The target is a HEAT repeat protein from Saccharothrix, or possibly one domain of it. The site is a surface of helices and their connecting loops, and the binder is a 118-residue nanobody.

Target sequence: MLADIRTGDPQVANQALLELTYDDPDGDWVEPILLEHLAPKYDVRLRLLATTCLGHLARIHGKITRGTVVPTLRTLLSDPVVGGTAQDALDDIDQFAPAEPRARP

Starting nanobody: QVQLQESGGGLVQPGGSLRLSCIASGRTSSIIAIGWFRQVPGKERTFVSGIITGSDTTYYVNSVKGRFTISRDRAKNTVYLQMNSLKPEDTAVYYCAAVSYSPNERYWGQGTQVTVSS

Modelled complex:
Amino acid sequence: MLADIRTGDPQVANQALLELTYDDPDGDWVEPILLEHLAPKYDVRLRLLATTCLGHLARIHGKITRGTVVPTLRTLLSDPVVGGTAQDALDDIDQFAPAEPRARP
Amino acid sequence: QVQLQESGGGLVQPGGSLRLSCIASGRTSSIIAIGWFRQVPGKERTFVSGIITGSDTTYYVNSVKGRFTISRDRAKNTVYLQMNSLKPEDTAVYYCAAVSYSPNERYWGQGTQVTVSS
Repeated sequence: MLADIRTGDPQVANQALLELTYDDPDGDWVEPILLEHLAPKYDVRLRLLATTCLGHLARIHGKITRGTVVPTLRTLLSDPVVGGTAQDALDDIDQFAPAEPRARP
Repeated sequence: QVQLQESGGGLVQPGGSLRLSCIASGRTSSIIAIGWFRQVPGKERTFVSGIITGSDTTYYVNSVKGRFTISRDRAKNTVYLQMNSLKPEDTAVYYCAAVSYSPNERYWGQGTQVTVSS
């Protein structure tokens, strides 16, 4: 269906985020797209998927922009909808993209 | 379903400026991010700058922060990359890129050459 895919069909949006996360080789582009979709204005299934996909990026690339992603996920820990998923994503980040050695001159 | 047309590239001296334009047409309402990549011959395309359409949040690779500014004109479906303080290492083909909610639909323009030479 060609009508209003942008906002009205969360199943199509979910598939797009998943494929972007899995198939895109450039994490710098994907991270901000996923971070955008954490906002409460988006459908709950999309918010949960975007949260999970931030953990997937760490697993796929072995790195993530921790200075941005970690504080954002921490603000979600008390959210009754996504909080558990945010903890899971933080655990993935700690396992697959650990902080050390992060600072390089 | 989305077509991207770049313009504005050219030859410029170090320290100079260029403004790239990217006109989007077709089903532009489904675009979730639009921006710029660049490619030096023999290397992979790399991210330069982008705008998230839902929030107008802008992102930049560290090497261009403070020198490049991305913006858009929603009425014209056009994204701009203002490139100031250009350096020889900015020499590349610059591609406009967009991602839409349509699954696996990533769109690329034809590219525009930017050459910074003393």

Residues are numbered sequentially along each chain, not by an antibody scheme. All structures here are predicted, and every change in binding is a model's assessment of the interface rather than a measurement.

At the start, the nanobody's A33, F37, F47 and V99 gather around target W29. Its CDR2 meets target P32, I33 and E36, while CDR3 reaches target V12, A13, E19, L20 and H37. This design is the first reference, and each round mutates the current reference.

Round 1 tries S29K/A33P/Y59F, and the variant is far less likely to bind, by the model. It has no reliable pose. Binder S29 had no steady contact, A33 lay against target W29 and I33, and Y59 against target P32. Proline may distort the backbone at 33, but the three mutations cannot be separated.

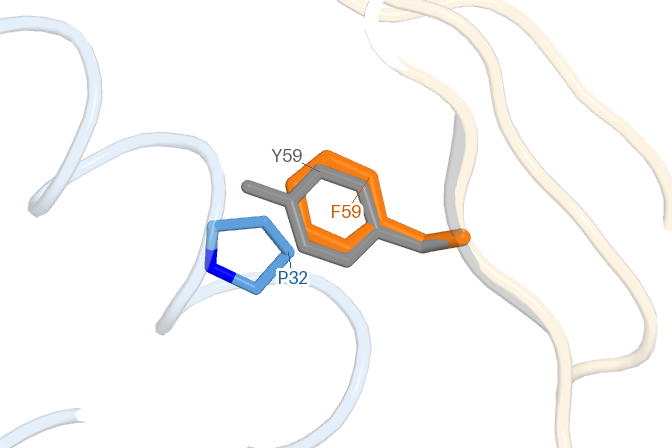
Y59F near target P32, overlaid on the reference pose, with the old side chain gray, the new one orange and target residues blue. Here and below, any dashes link polar atoms that lie close in one sampled model; the description keeps to bonds found in a majority of the models.

In round 2, G35W/N104Q is disfavored by the calculation. Binder G35 only grazed target W29, and N104 made a backbone hydrogen bond to target E19. The variant's placement is uncertain, but a tryptophan may simply not fit where glycine sat.

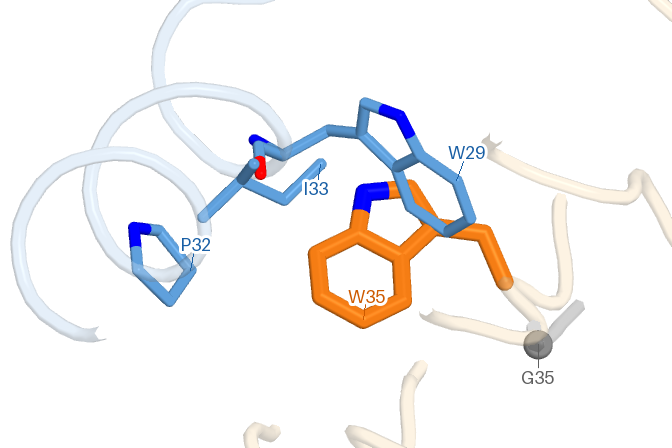
G35W overlaid on the reference pose, with target W29, P32 and I33.

The calculation strongly disfavors round 3's A33F/N104R. Both side chains grow, one beside target W29 and I33, the other near target E19. Crowding is plausible, though no dependable pose emerges to show it.

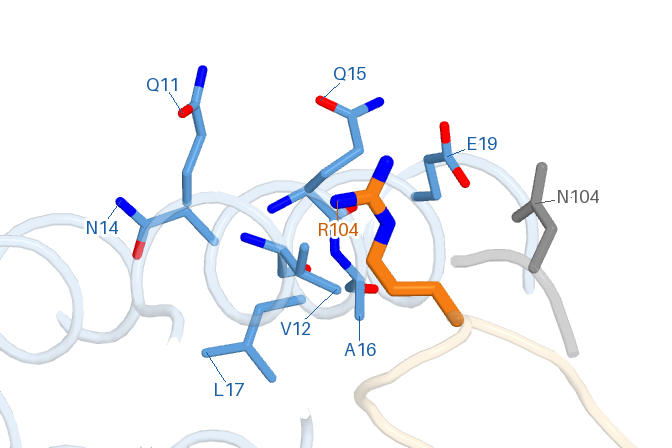
N104R overlaid on the reference pose, near target N14, A16, L17 and E19.

Round 4 brings V99L/N104F, which is more likely to bind, by the model, and becomes the reference. Binder L99 keeps target L20 and trades W29 for I33. F104 gives up the hydrogen bond to target E19 and settles among target A16, L17, L20, L49 and C53, a nonpolar patch suited to an aromatic ring. The pose shifts too: binder Y101 leaves target H37, binder I32 gains target H37 and L46, and binder F37 reaches target D23. Burying more nonpolar surface probably helps, though the mutations share the credit.

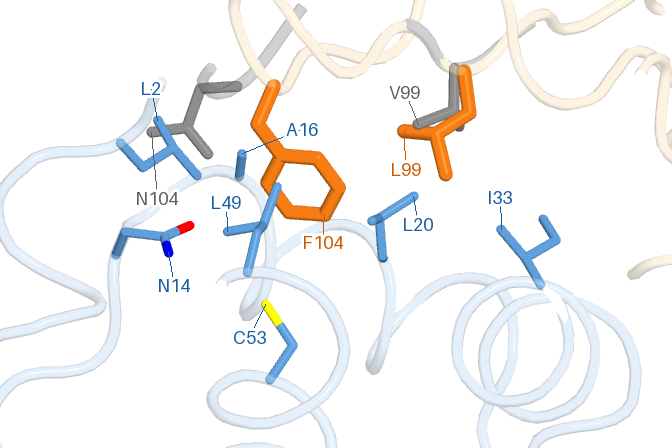
V99L/N104F with target A16, L20, I33, L49 and C53, the old binder overlaid on the new pose.

With L99V/Y101K in round 5, the model finds binding much less likely. Binder L99 had touched target L20 and I33, and Y101 target L46. Shortening one and charging the other plausibly weakens this nonpolar packing, and the model no longer settles on a pose.

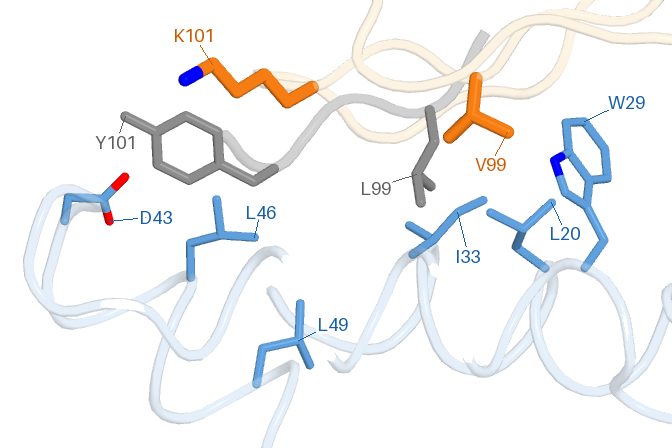
L99V/Y101K with target L20, I33 and L46.

Round 6, L99V/F104P, is disfavored by the calculation. Binder V99 holds target L20 but loses I33, and P104 touches only target A13 in place of the patch around L49 and C53. Both replacements seem too short to reach their predecessors' partners.

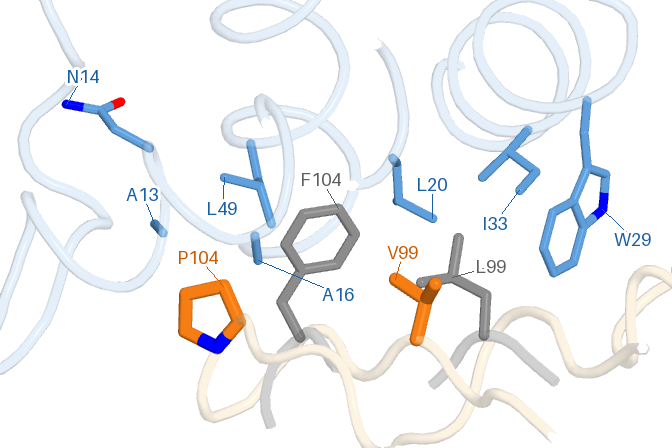
L99V/F104P with target A13, A16, L20, I33 and L49.

Round 7 makes the single mutation I52L, which the calculation favors, and it is carried forward. Leucine lies against target I33 and E36, just as isoleucine did. Elsewhere, binder E44 gains a hydrogen bond to target Y22, and binder Y59 meets target W29. Moving the side chain's branch point may let the surfaces seat better, but the contacts at 52 do not explain the gain.

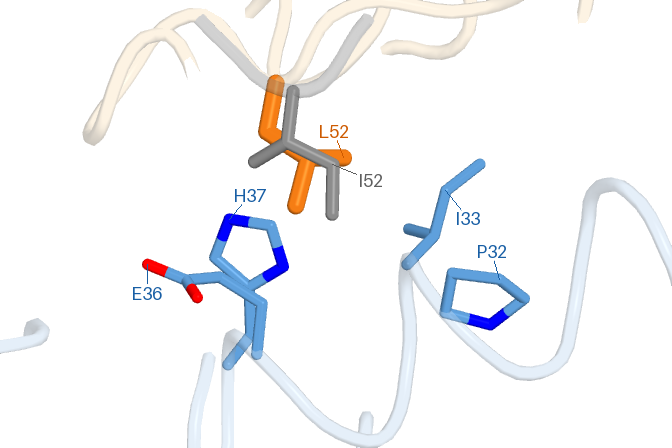
I52L with target P32, I33, E36 and H37.

A98Y/Y101W/R106I, in round 8, is more likely to bind, by the model, and takes over as the reference. Binder 98 has no steady target contact before or after. Where Y101 touched only target L46, the broader W101 also covers target T7, D43 and R45. I106 rests on target A16, E19 and L20, giving up arginine's hydrogen bond to the target E19 backbone and its salt bridge with target D23. The nanobody's own R45 now pairs with that aspartate. Tryptophan's wider coverage is an appealing explanation, but it is not isolated here.

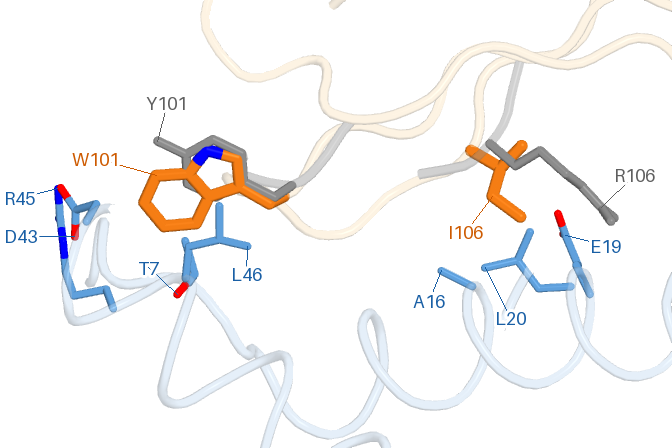
Y101W/R106I with target T7, E19, L20, D43, R45 and L46.

Round 9's G35M/W101H is far less likely to bind, by the model, and cannot be placed with confidence. Histidine offers a smaller, more polar ring to the surface around target L46, while methionine adds bulk near target W29. Either could be responsible.

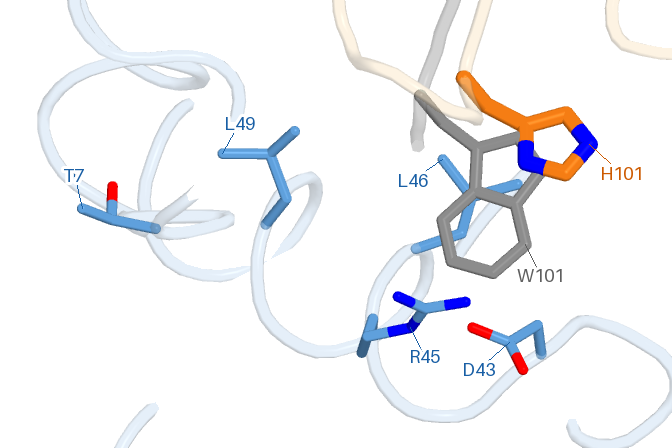
W101H with target T7, D43, R45 and L46.

Round 10 tests A33Y alone, and it is heavily disfavored by the calculation. Tyrosine still touches target W29 and I33, but binder F37 loses target D23, and binder S55 loses its hydrogen bond to target E36. The large ring seems to prop the surfaces apart, so a mutation can keep its own contacts while costing its neighbors theirs.

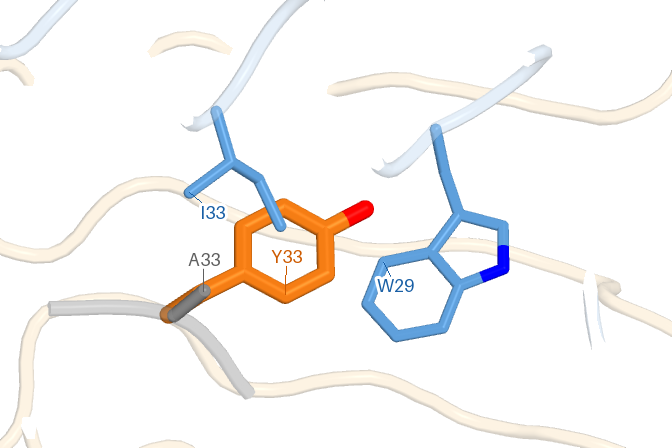
A33Y with target W29 and I33.

In round 11, F104P makes binding less likely, by the model. In the current reference, binder F104 touches target A13, A16, L17, L49 and C53. Proline reaches only target V12, and binder R45 loses contact with target D23. This single mutation shows that position 104 matters, probably through filling the nonpolar patch, although proline also constrains the loop.

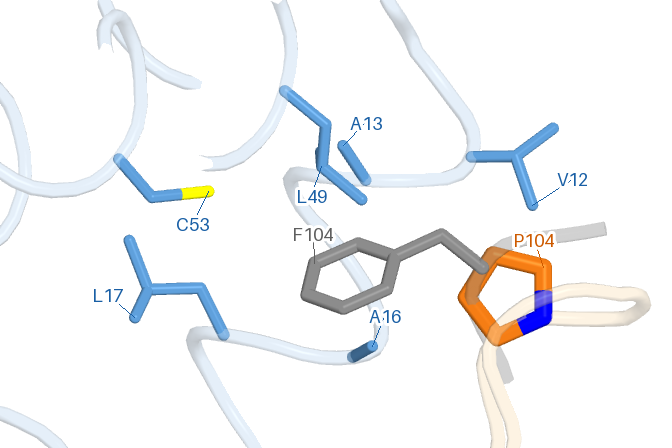
F104P with target V12, A13, A16, L17, L49 and C53.

The calculation disfavors A33G/L99P in round 12. Binder G33 loses target I33 and scarcely brushes W29, while P99 exchanges target L20 and I33 for W29. Binder I32 and F104 pick up contacts, but the hydrogen bond from binder S55 to target E36 disappears. Trimming both side chains probably leaves the center underfilled.

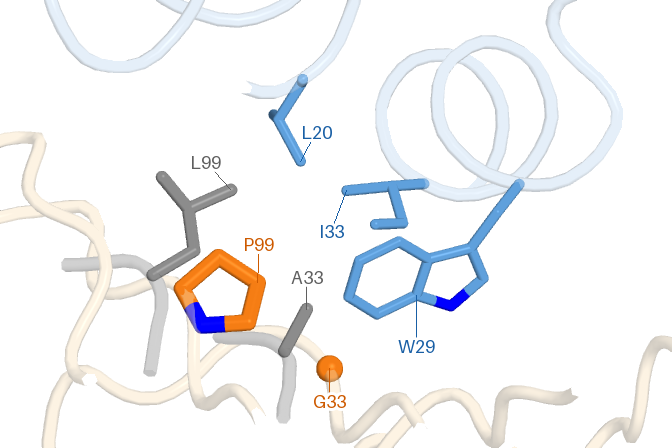
A33G/L99P with target L20, W29 and I33.

Round 13 combines Y59K/W101Y/F104E and is much less likely to bind, by the model. Binder K59 keeps target P32 and adds W29, but Y101 retreats to target L46 alone. E104 retains target A13 and L49 and hydrogen-bonds to the target N14 backbone, while losing target A16, L17 and C53. That bond is unlikely to repay the cost of putting a charge on a nonpolar surface.

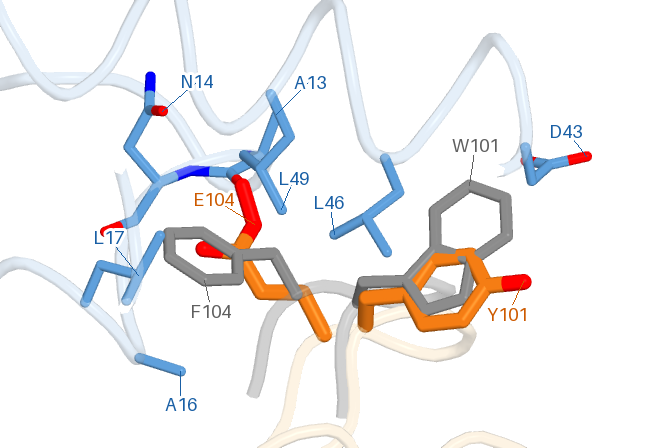
W101Y/F104E with target A13, N14, L46 and L49.

W101Y/F104P, in round 14, is strongly disfavored by the calculation. Binder Y101 touches target L46 and L49 but misses T7, D43 and R45, and P104 only skims target N14 and A16. F104P alone fared less badly against the same reference, which suggests that tryptophan at 101 contributes in its own right.

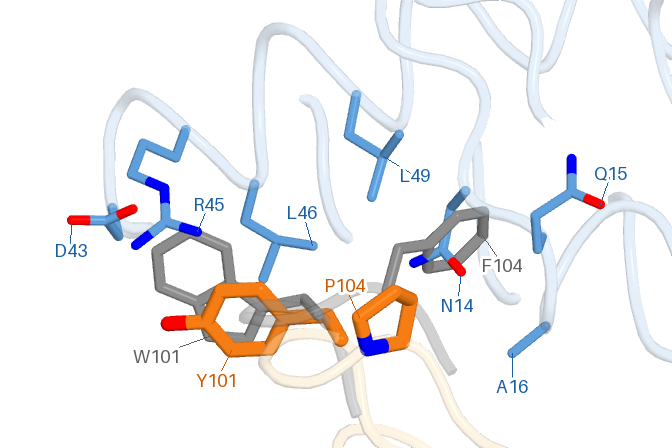
W101Y/F104P with target N14, A16, D43, R45, L46 and L49.

For round 15's A33L/G35N, the model judges binding far less likely and offers no trustworthy pose. Both mutations enlarge small binder residues beside target W29. This fits the idea of a cramped space, without showing which mutation costs more.

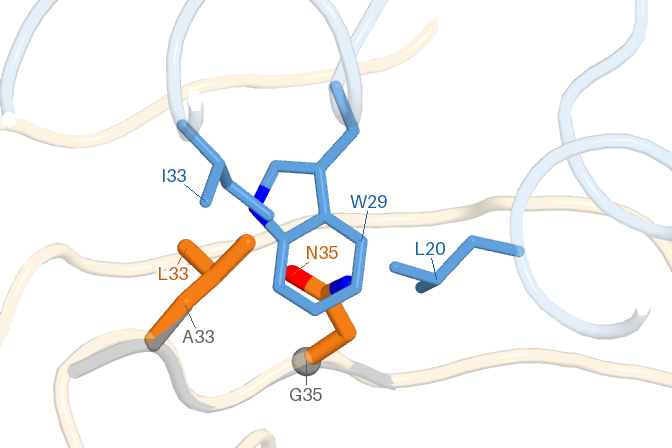
A33L/G35N overlaid on the reference pose, with target L20, W29 and I33.

Round 16, R27N/I106R, is favored by the calculation and is kept. Binder 27 has no steady contact in either form. The restored R106 gives up isoleucine's packing on target A16 and E19, keeps L20, and recovers the hydrogen bond to the target E19 backbone and the salt bridge with target D23. Binder L52 also reaches target W29, and binder G54 makes a backbone hydrogen bond to target K41. Arginine's fit to this acidic edge is the likelier explanation, though R27N may contribute. If so, round 8 succeeded despite R106I.

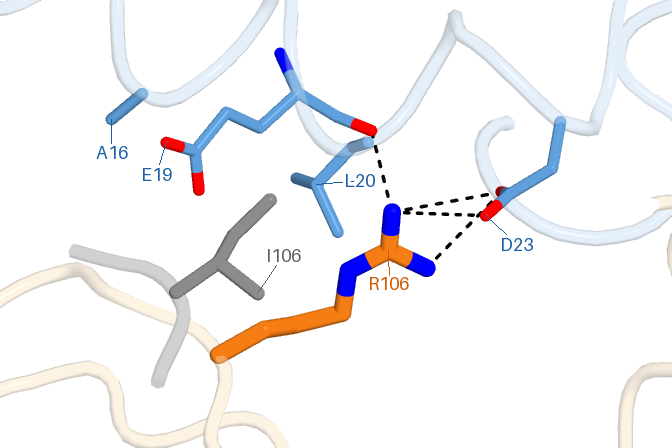
I106R with target A16, E19, L20 and D23.

This last reference is the best design overall, carrying R27N/I52L/A98Y/V99L/Y101W/N104F. By the model, it is far more likely to bind than the start, and its interface is predicted with confidence.

Final nanobody: QVQLQESGGGLVQPGGSLRLSCIASGNTSSIIAIGWFRQVPGKERTFVSGILTGSDTTYYVNSVKGRFTISRDRAKNTVYLQMNSLKPEDTAVYYCAYLSWSPFERYWGQGTQVTVSS

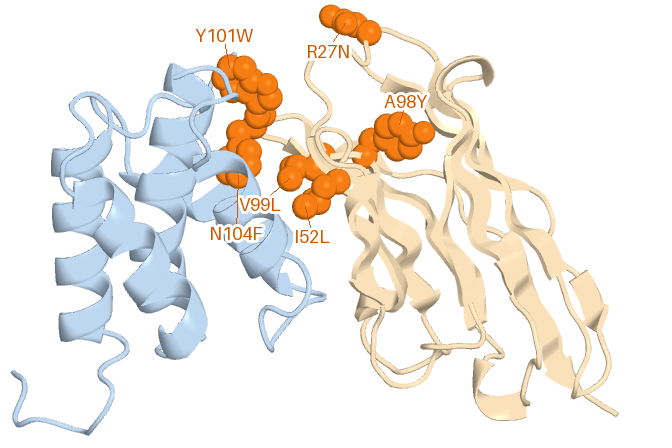
The final complex, with the target pale blue, the binder pale orange and side chains that differ from the start as orange spheres.

Against this target, the predictions favor nonpolar packing with polar contacts at its edges. In CDR3, that means phenylalanine at 104 against target A16, L20, L49 and C53, tryptophan at 101 across target D43, R45 and L46, and leucine at 99 between target L20 and I33. Arginine at 106 appears to suit target D23 and the E19 backbone. Around target W29, the predictions favor leucine at binder 52 and a small alanine at 33, with binder F37, F47 and Y59 completing the packing and S55 bonding to target E36.

They disfavor tyrosine at binder 33 and proline at 104, each tested alone. From combined mutations, and so less certainly, they also argue against other replacements at 33, enlarging G35, shortening L99, and putting smaller or charged side chains at 101 or 104.